# Side-chain substitutions in a minibinder against acylphosphatase

The binder covers one face of a helix in acylphosphatase from Cyanobacteriota, together with the neighboring strands and a loop. This surface mixes nonpolar side chains with glutamates and arginines, whose charged tips sit on carbon stems that can also take part in packing. The binder, 77 residues long, meets it with four strands and nearby loops.

Target sequence: MERPDPASQQRLERWQLIVRGRVQGVGYRAACCQKARELDLNGWVRNRPDGSVEVQAEGAMHKLTELRLWCERGPQGAGVHSVSHSQLAPSREDWFEIRR

Starting binder sequence: RPTLSAELRRKGNKIIVTVTVDGEEKKIEVELKSNGQFGYYDDNLMYLVAKDNKGVPKASAARIDSNNVTFVTVELR

Predicted structure:
Amino acid sequence: MERPDPASQQRLERWQLIVRGRVQGVGYRAACCQKARELDLNGWVRNRPDGSVEVQAEGAMHKLTELRLWCERGPQGAGVHSVSHSQLAPSREDWFEIRR
Amino acid sequence: RPTLSAELRRKGNKIIVTVTVDGEEKKIEVELKSNGQFGYYDDNLMYLVAKDNKGVPKASAARIDSNNVTFVTVELR
């Protein structure tokens, strides 16, 4: 349930999210991919070698914000310690996938 | 710099999330569910209240404006 914000809905943004905690081996990537697709976001999610989960997602700012909030919870069984984000240039991907 | 803070307390079978945005307090009452509870307080303030993997209630909030998004996360002690 969203209110339109014409400026936000017309602007494509891309964020990198880094999720730290007990977030690998708990189904995080599959759940994140499902959530991102529900939000109409494109990009990908992967496990990093340092134990974190990296998400790159692009779309409307309100949708990215909702994904970032969801990331603070993650799937059942995750123990999220922190989530951070930074902005990237859009790459104009047309779907969301799990990488690696 | 915009300010955003939050705190949690228990009230009976519900959790009260108090979010302070630029000094103004806003209160959200929720019952915790296994999937968490997501919502908008208004056009520019989103929240998620959920349990972590140890069953501890957490609240996250995001303040949105045209240039910035600010986040805060707190746990019930």

All structures here are computed, and every statement about binding is a prediction drawn from scoring a modeled interface, not a measurement.

At the start, binder F38, M46, L48, A62 and F71 surround L69 on the target helix. Binder Y40 and I64 meet target H62 near one end of that helix, while binder N35 and A50 meet target R73 at the other. Each candidate is made from, and compared with, the current lead, which is initially the starting design.

## Candidate 1: N to V at position 35, Y to V at position 47

With these two valines, predicted binding is reduced. The binder's backbone hydrogen bond to target R73 passes from loop position 35 to G36, and neither valine makes steady contact. Binder F38, N53 and T73 also lose contacts. Because binder Y47 only grazed the target, the cost may be indirect, and it cannot be assigned to either substitution.

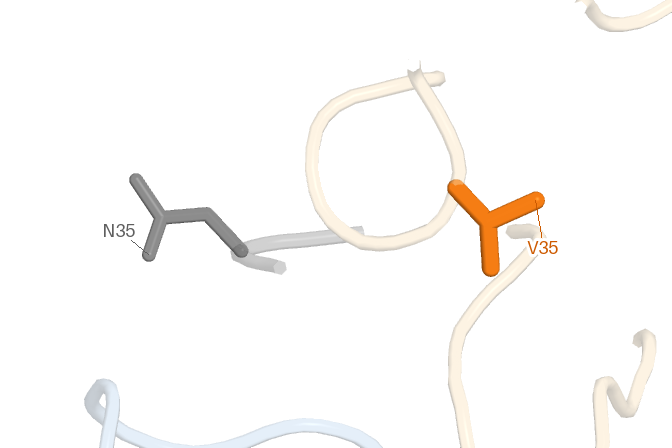
N to V at position 35, with the old binder laid onto the new pose, the old side chain gray and the new orange; target residues, blue in other close-ups, are too distant to draw. In every panel, a dashed line is a polar contact in that particular model; a bond that most other predictions lack is treated as absent in the text.

## Candidate 2: F to Y at position 38, N to D at position 53

This pair is predicted to be neutral. Binder Y38 keeps target E66, trades L69 for W70 and R73, and hydrogen-bonds to target K35. Binder loop residue 53 shifts from target G77, A78 and G79 to G79 and H81. Gains and losses may roughly cancel, and the current lead stays.

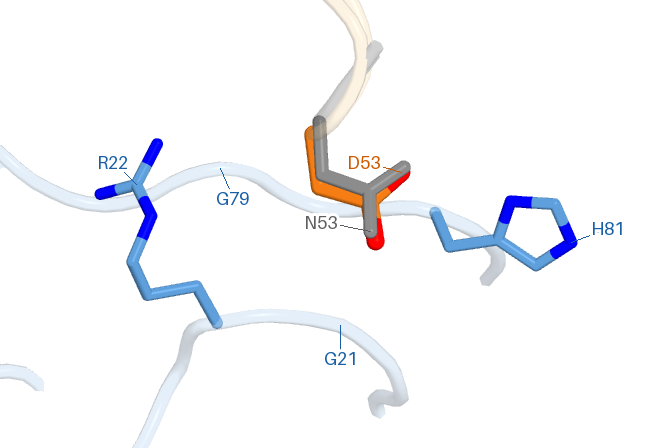
N to D at position 53 near target G21, R22, G79 and H81, with the old binder laid onto the new pose.

## Candidate 3: F to H at position 38

Histidine at this strand position is predicted to be harmful. Binder F38 rests against target E66 and L69, whereas H38 holds no steady contact. The smaller, more polar ring is probably a poorer partner for a leucine and a glutamate's carbon stem.

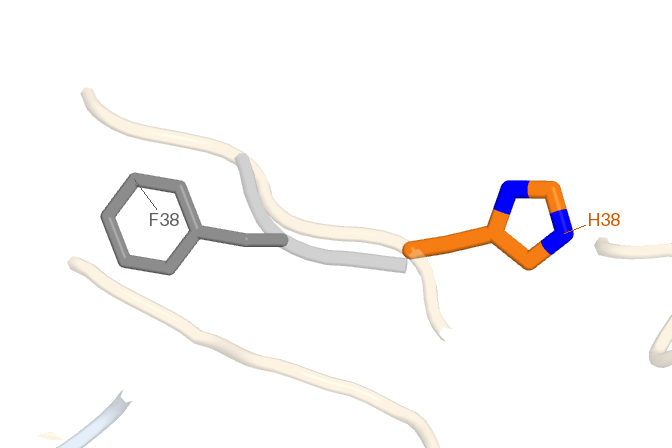
F to H at position 38, with the old binder laid onto the new pose and no target residue near enough to draw.

## Candidate 4: A to F at position 50

The phenylalanine candidate is far superior by the score and becomes the current lead. From its strand, binder A50 reaches only target R73, while F50 lies against both E72 and R73. The broad ring probably covers stems that a methyl group leaves exposed. That appears to outweigh the loss of hydrogen bonds from binder K58 and T73.

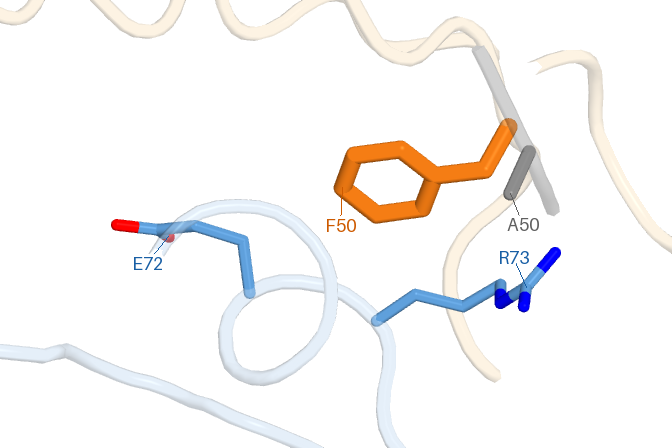
A to F at position 50, beside target E72 and R73.

## Candidate 5: M to F at position 46, F to Y at position 50

Together these substitutions reduce predicted binding. Binder M46 extends from its strand to target H62, T65, E66 and L69, but F46 retains only the first two. A rigid ring may follow the helix less well than flexible methionine. Binder Y50 keeps the contacts of F50, although its hydroxyl could carry a cost too.

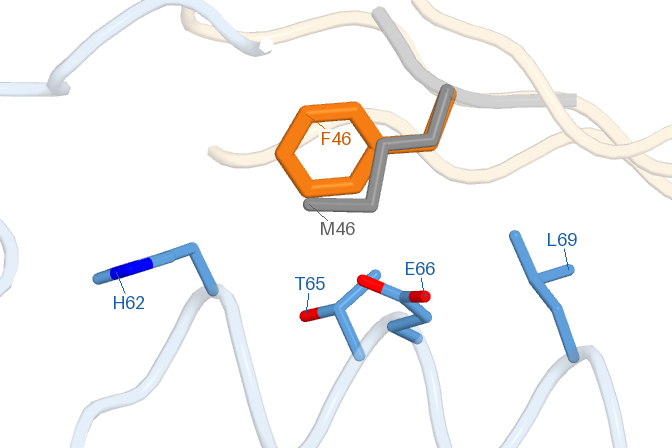
M to F at position 46, with target H62, T65, E66 and L69.

## Candidate 6: N to D at position 35, A to V at position 61

Predicted binding is improved, and both substitutions enter the current lead. Local contacts do not explain why: binder D35 keeps the backbone hydrogen bond to target R73, and V61, like alanine, only brushes target L69. Elsewhere, binder F38 gains contact with that leucine, and binder S66 and T73 hydrogen-bond to target R11 and E72, respectively, suggesting a subtle change in seating.

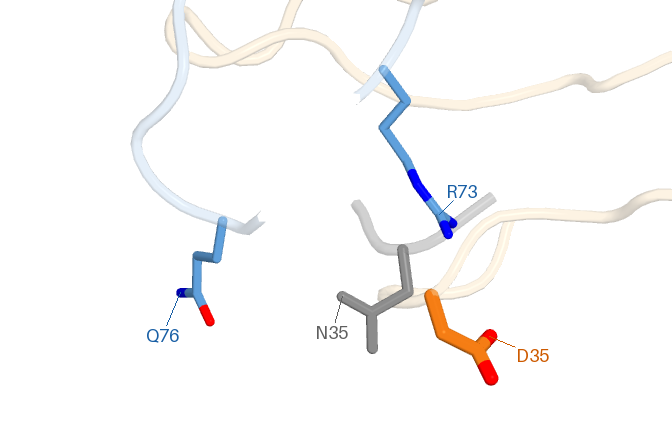
N to D at position 35, near target R73 and Q76.

## Candidate 7: G to N at position 36, A to Y at position 62

These larger side chains are predicted to be strongly deleterious. The binder can no longer be placed reliably, so its new contacts are unknown. Binder A62 sits on a strand against target L69, where tyrosine may lack room. Replacing the loop glycine, which only skims target R73, could also strain the backbone.

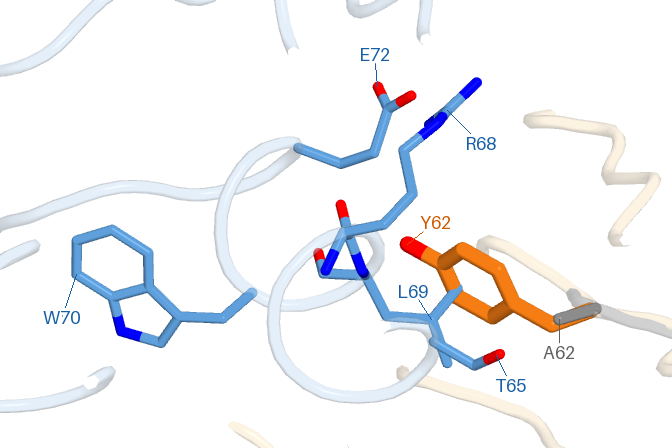
A to Y at position 62, laid onto the earlier pose beside target T65, R68, L69, W70 and E72.

## Candidate 8: F to N at position 38, F to D at position 71

Replacing both rings greatly reduces predicted binding, and no dependable model of the complex emerges. In the current lead, binder F71 spans target W15, T65, R68, L69 and H85, bridging helix and strands, while binder F38 covers target E66 and L69. Short polar side chains probably fill neither site, and aspartate may bury a charge.

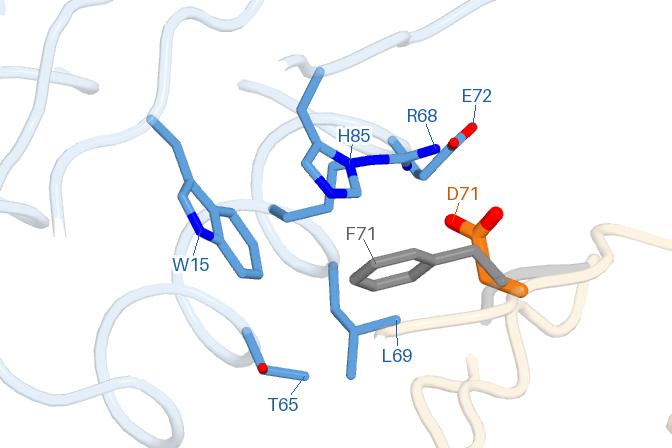
F to D at position 71, laid onto the earlier pose among target W15, T65, R68, L69, E72 and H85.

## Candidate 9: Y to R at position 47, F to Y at position 71

This candidate is far inferior by the score, and its placement is uncertain. Binder Y47 has little target contact, whereas F71 is closely surrounded and may have no room for a hydroxyl. Arginine could instead disturb the binder's own sheet, so the cause remains open.

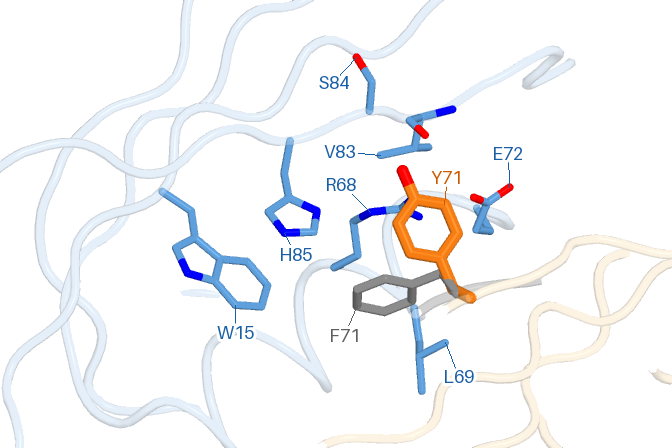
F to Y at position 71, laid onto the earlier pose near target W15, R68, L69, E72 and H85.

## Candidate 10: M to L at position 46, F to Q at position 50

The combination is predicted to be very harmful. Binder L46 retains target L69 but loses T65 and E66. Binder Q50 still meets target R73, but exchanges packing against E72 for a hydrogen bond to its backbone. Binder L48 also loses target L69. New polar contacts apparently cannot repay so much lost packing.

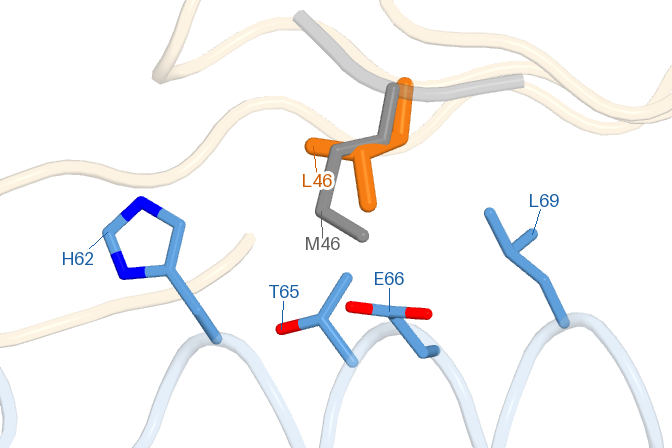
M to L at position 46, with target H62, T65, E66 and L69.

## Candidate 11: Y to H at position 40, I to V at position 64

Predicted binding is essentially unchanged by these smaller strand residues, which are not carried forward. Binder position 40 loses target E2 and H62, while position 64 keeps H62 but loses T65. This end of the interface seems to tolerate some trimming.

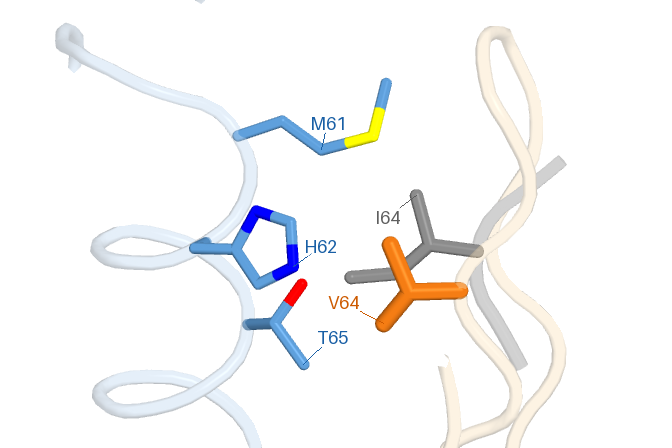
I to V at position 64, near target M61, H62 and T65.

## Candidate 12: G to Y at position 36

Tyrosine in this loop is predicted to be harmless, but does not displace the current lead. It lies against target R73, which glycine scarcely reached. However, binder D35 and S66 lose their backbone hydrogen bonds and Y40 leaves target H62, plausibly offsetting the added packing.

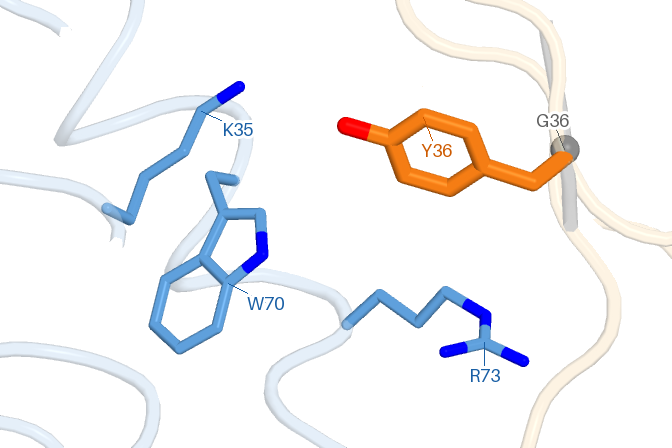
G to Y at position 36, with target K35, W70 and R73.

## Candidate 13: F to Y at position 38, F to Y at position 50

Adding the two hydroxyls is predicted to be deleterious. Binder Y38 gives up target L69 to rest against W70 and hydrogen-bond to its backbone, while binder Y50 keeps target E72 and R73. Y38 appeared in a neutral pair earlier and Y50 in an unfavorable one, so suspicion falls on Y50, though its contacts reveal no reason.

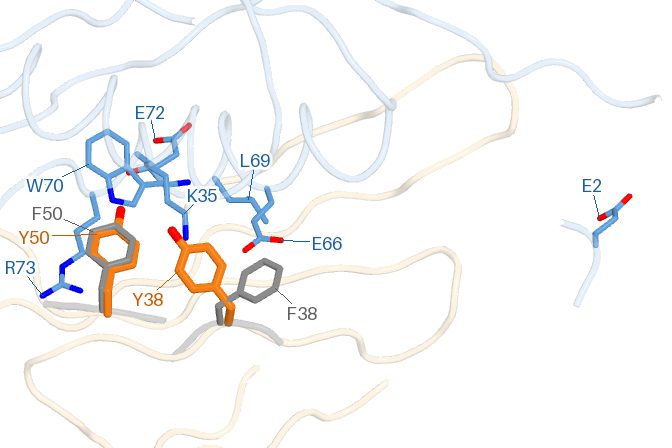
F to Y at positions 38 and 50, with target residues including E66, L69, W70, E72 and R73.

## Candidate 14: L to Y at position 48, V to S at position 61

By the score, this candidate is about level with the current lead, which is retained. Binder Y48 keeps target L69 and adds W70 and R73, while binder position 61 remains marginal. Binder S66 and T73 lose their hydrogen bonds. Strand position 48 appears to have room for a ring, with no net gain in this pairing.

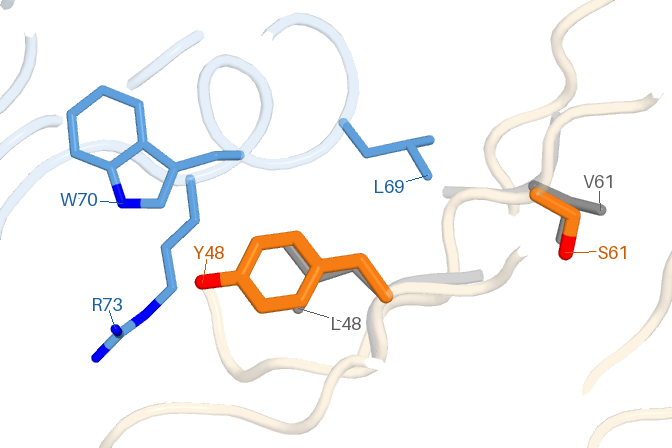
L to Y at position 48 and V to S at position 61, near target L69, W70 and R73.

## Candidate 15: D to L at position 35, F to Y at position 71

Predicted binding is sharply reduced. Binder Y71 keeps target R68, L69 and H85 but loses W15 and T65. Binder L35 makes no steady contact, and G36 takes over the bond to target R73. A second large setback involving Y71 suggests that its hydroxyl fits poorly, although neither candidate isolates it.

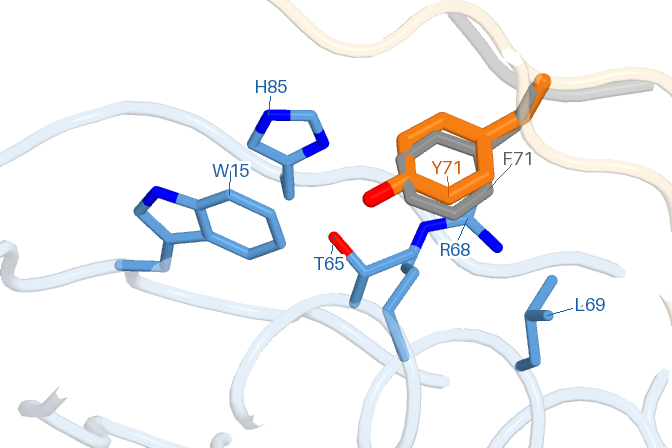
F to Y at position 71, among target W15, T65, R68, L69 and H85.

## Candidate 16: R to S at position 1, S to G at position 66

This pair is predicted to be beneficial and joins the current lead. The contacts offer no explanation: binder position 1 has no steady partner before or after, and G66 loses the backbone hydrogen bond to target R11 and only grazes target M61. Glycine might relax the loop, or removing the arginine's charge might help.

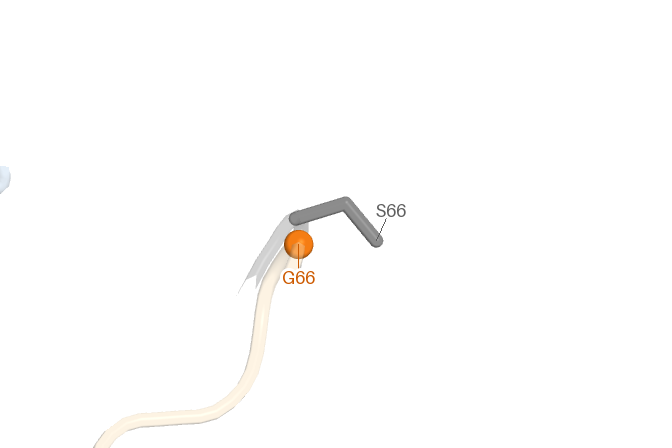
S to G at position 66, with no target residue near enough to draw.

## Candidate 17: D to T at position 43, N to T at position 53

With two loop threonines, the candidate is inferior by the score. Binder T43 preserves the backbone hydrogen bond to target H62, although binder Y40 loses that histidine. Binder T53 leaves target A78 and G79 to hydrogen-bond with target R22. That bond may be worth less than the close fit it replaces.

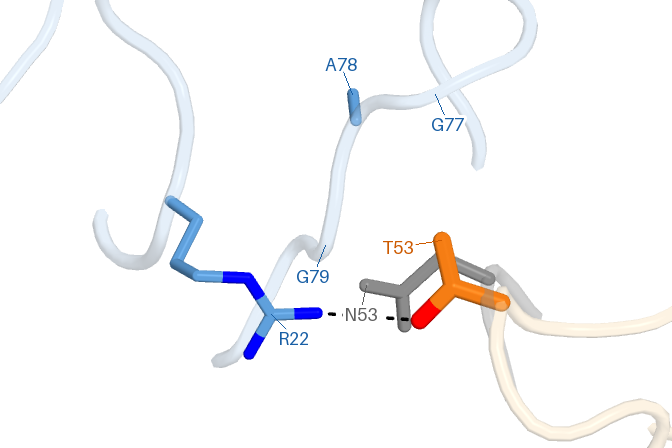
N to T at position 53, near target R22, G77, A78 and G79.

## Candidate 18: L to G at position 48, F to L at position 50

Shrinking both side chains is predicted to be highly deleterious. Binder G48 hardly reaches target L69, and binder L50 keeps target R73 but loses E72. Binder F38 and N53 lose packing too. The pair probably hollows out the interface, and glycine may also loosen the strand.

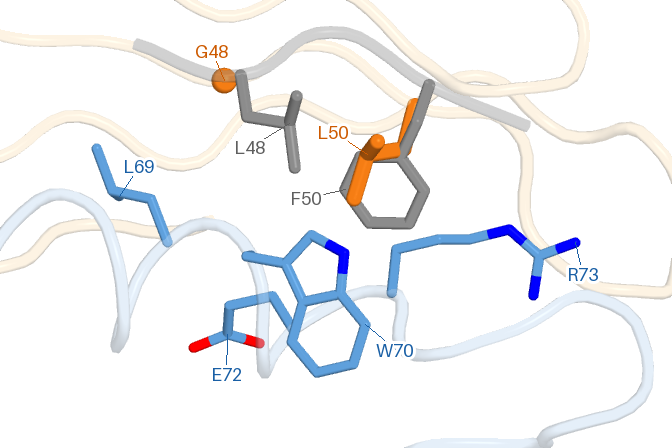
L to G at position 48 and F to L at position 50, with target L69, W70, E72 and R73.

## The final design

Candidate 16 is the best overall and is far superior to the start by the score. It carries R to S at position 1, N to D at position 35, A to F at position 50, A to V at position 61 and S to G at position 66. Its interface is modeled with confidence.

Final binder sequence: SPTLSAELRRKGNKIIVTVTVDGEEKKIEVELKSDGQFGYYDDNLMYLVFKDNKGVPKASVARIDGNNVTFVTVELR

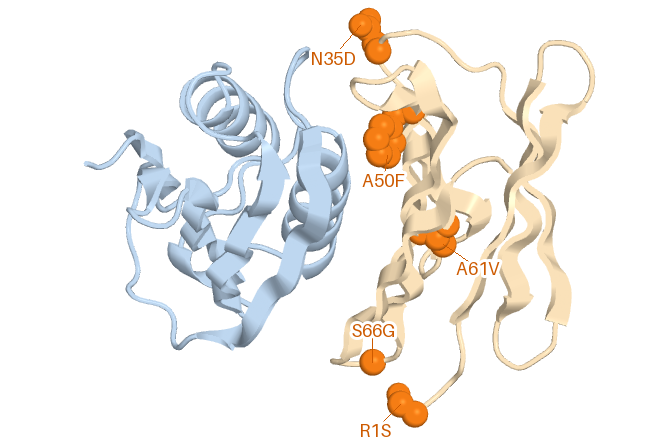
The final complex, with the target pale blue, the binder pale orange and side chains that differ from the start as orange spheres.

## What this target wants from a binder

The predictions favor a largely nonpolar sheet face fitted to the target helix. The clearest evidence supports phenylalanine at binder position 50, across target E72 and R73, and phenylalanine over histidine at position 38, against target E66 and L69. Paired substitutions also suggest keeping binder F71 between target W15 and the helix, flexible methionine at 46, a bulky residue at 48 and a small one at 62.

Around this center, binder positions 36, 40 and 64 tolerate the changes tried. Binder D35 with V61, and S1 with G66, are favored as pairs, without individual credit.

The predictions argue against polar replacements or added hydroxyls at binder positions 50 and 71, crowding at 62, and stripping bulk from 48 and 50, though each warning rests on paired changes. On this surface, an extra hydrogen bond is not expected to make up reliably for lost packing.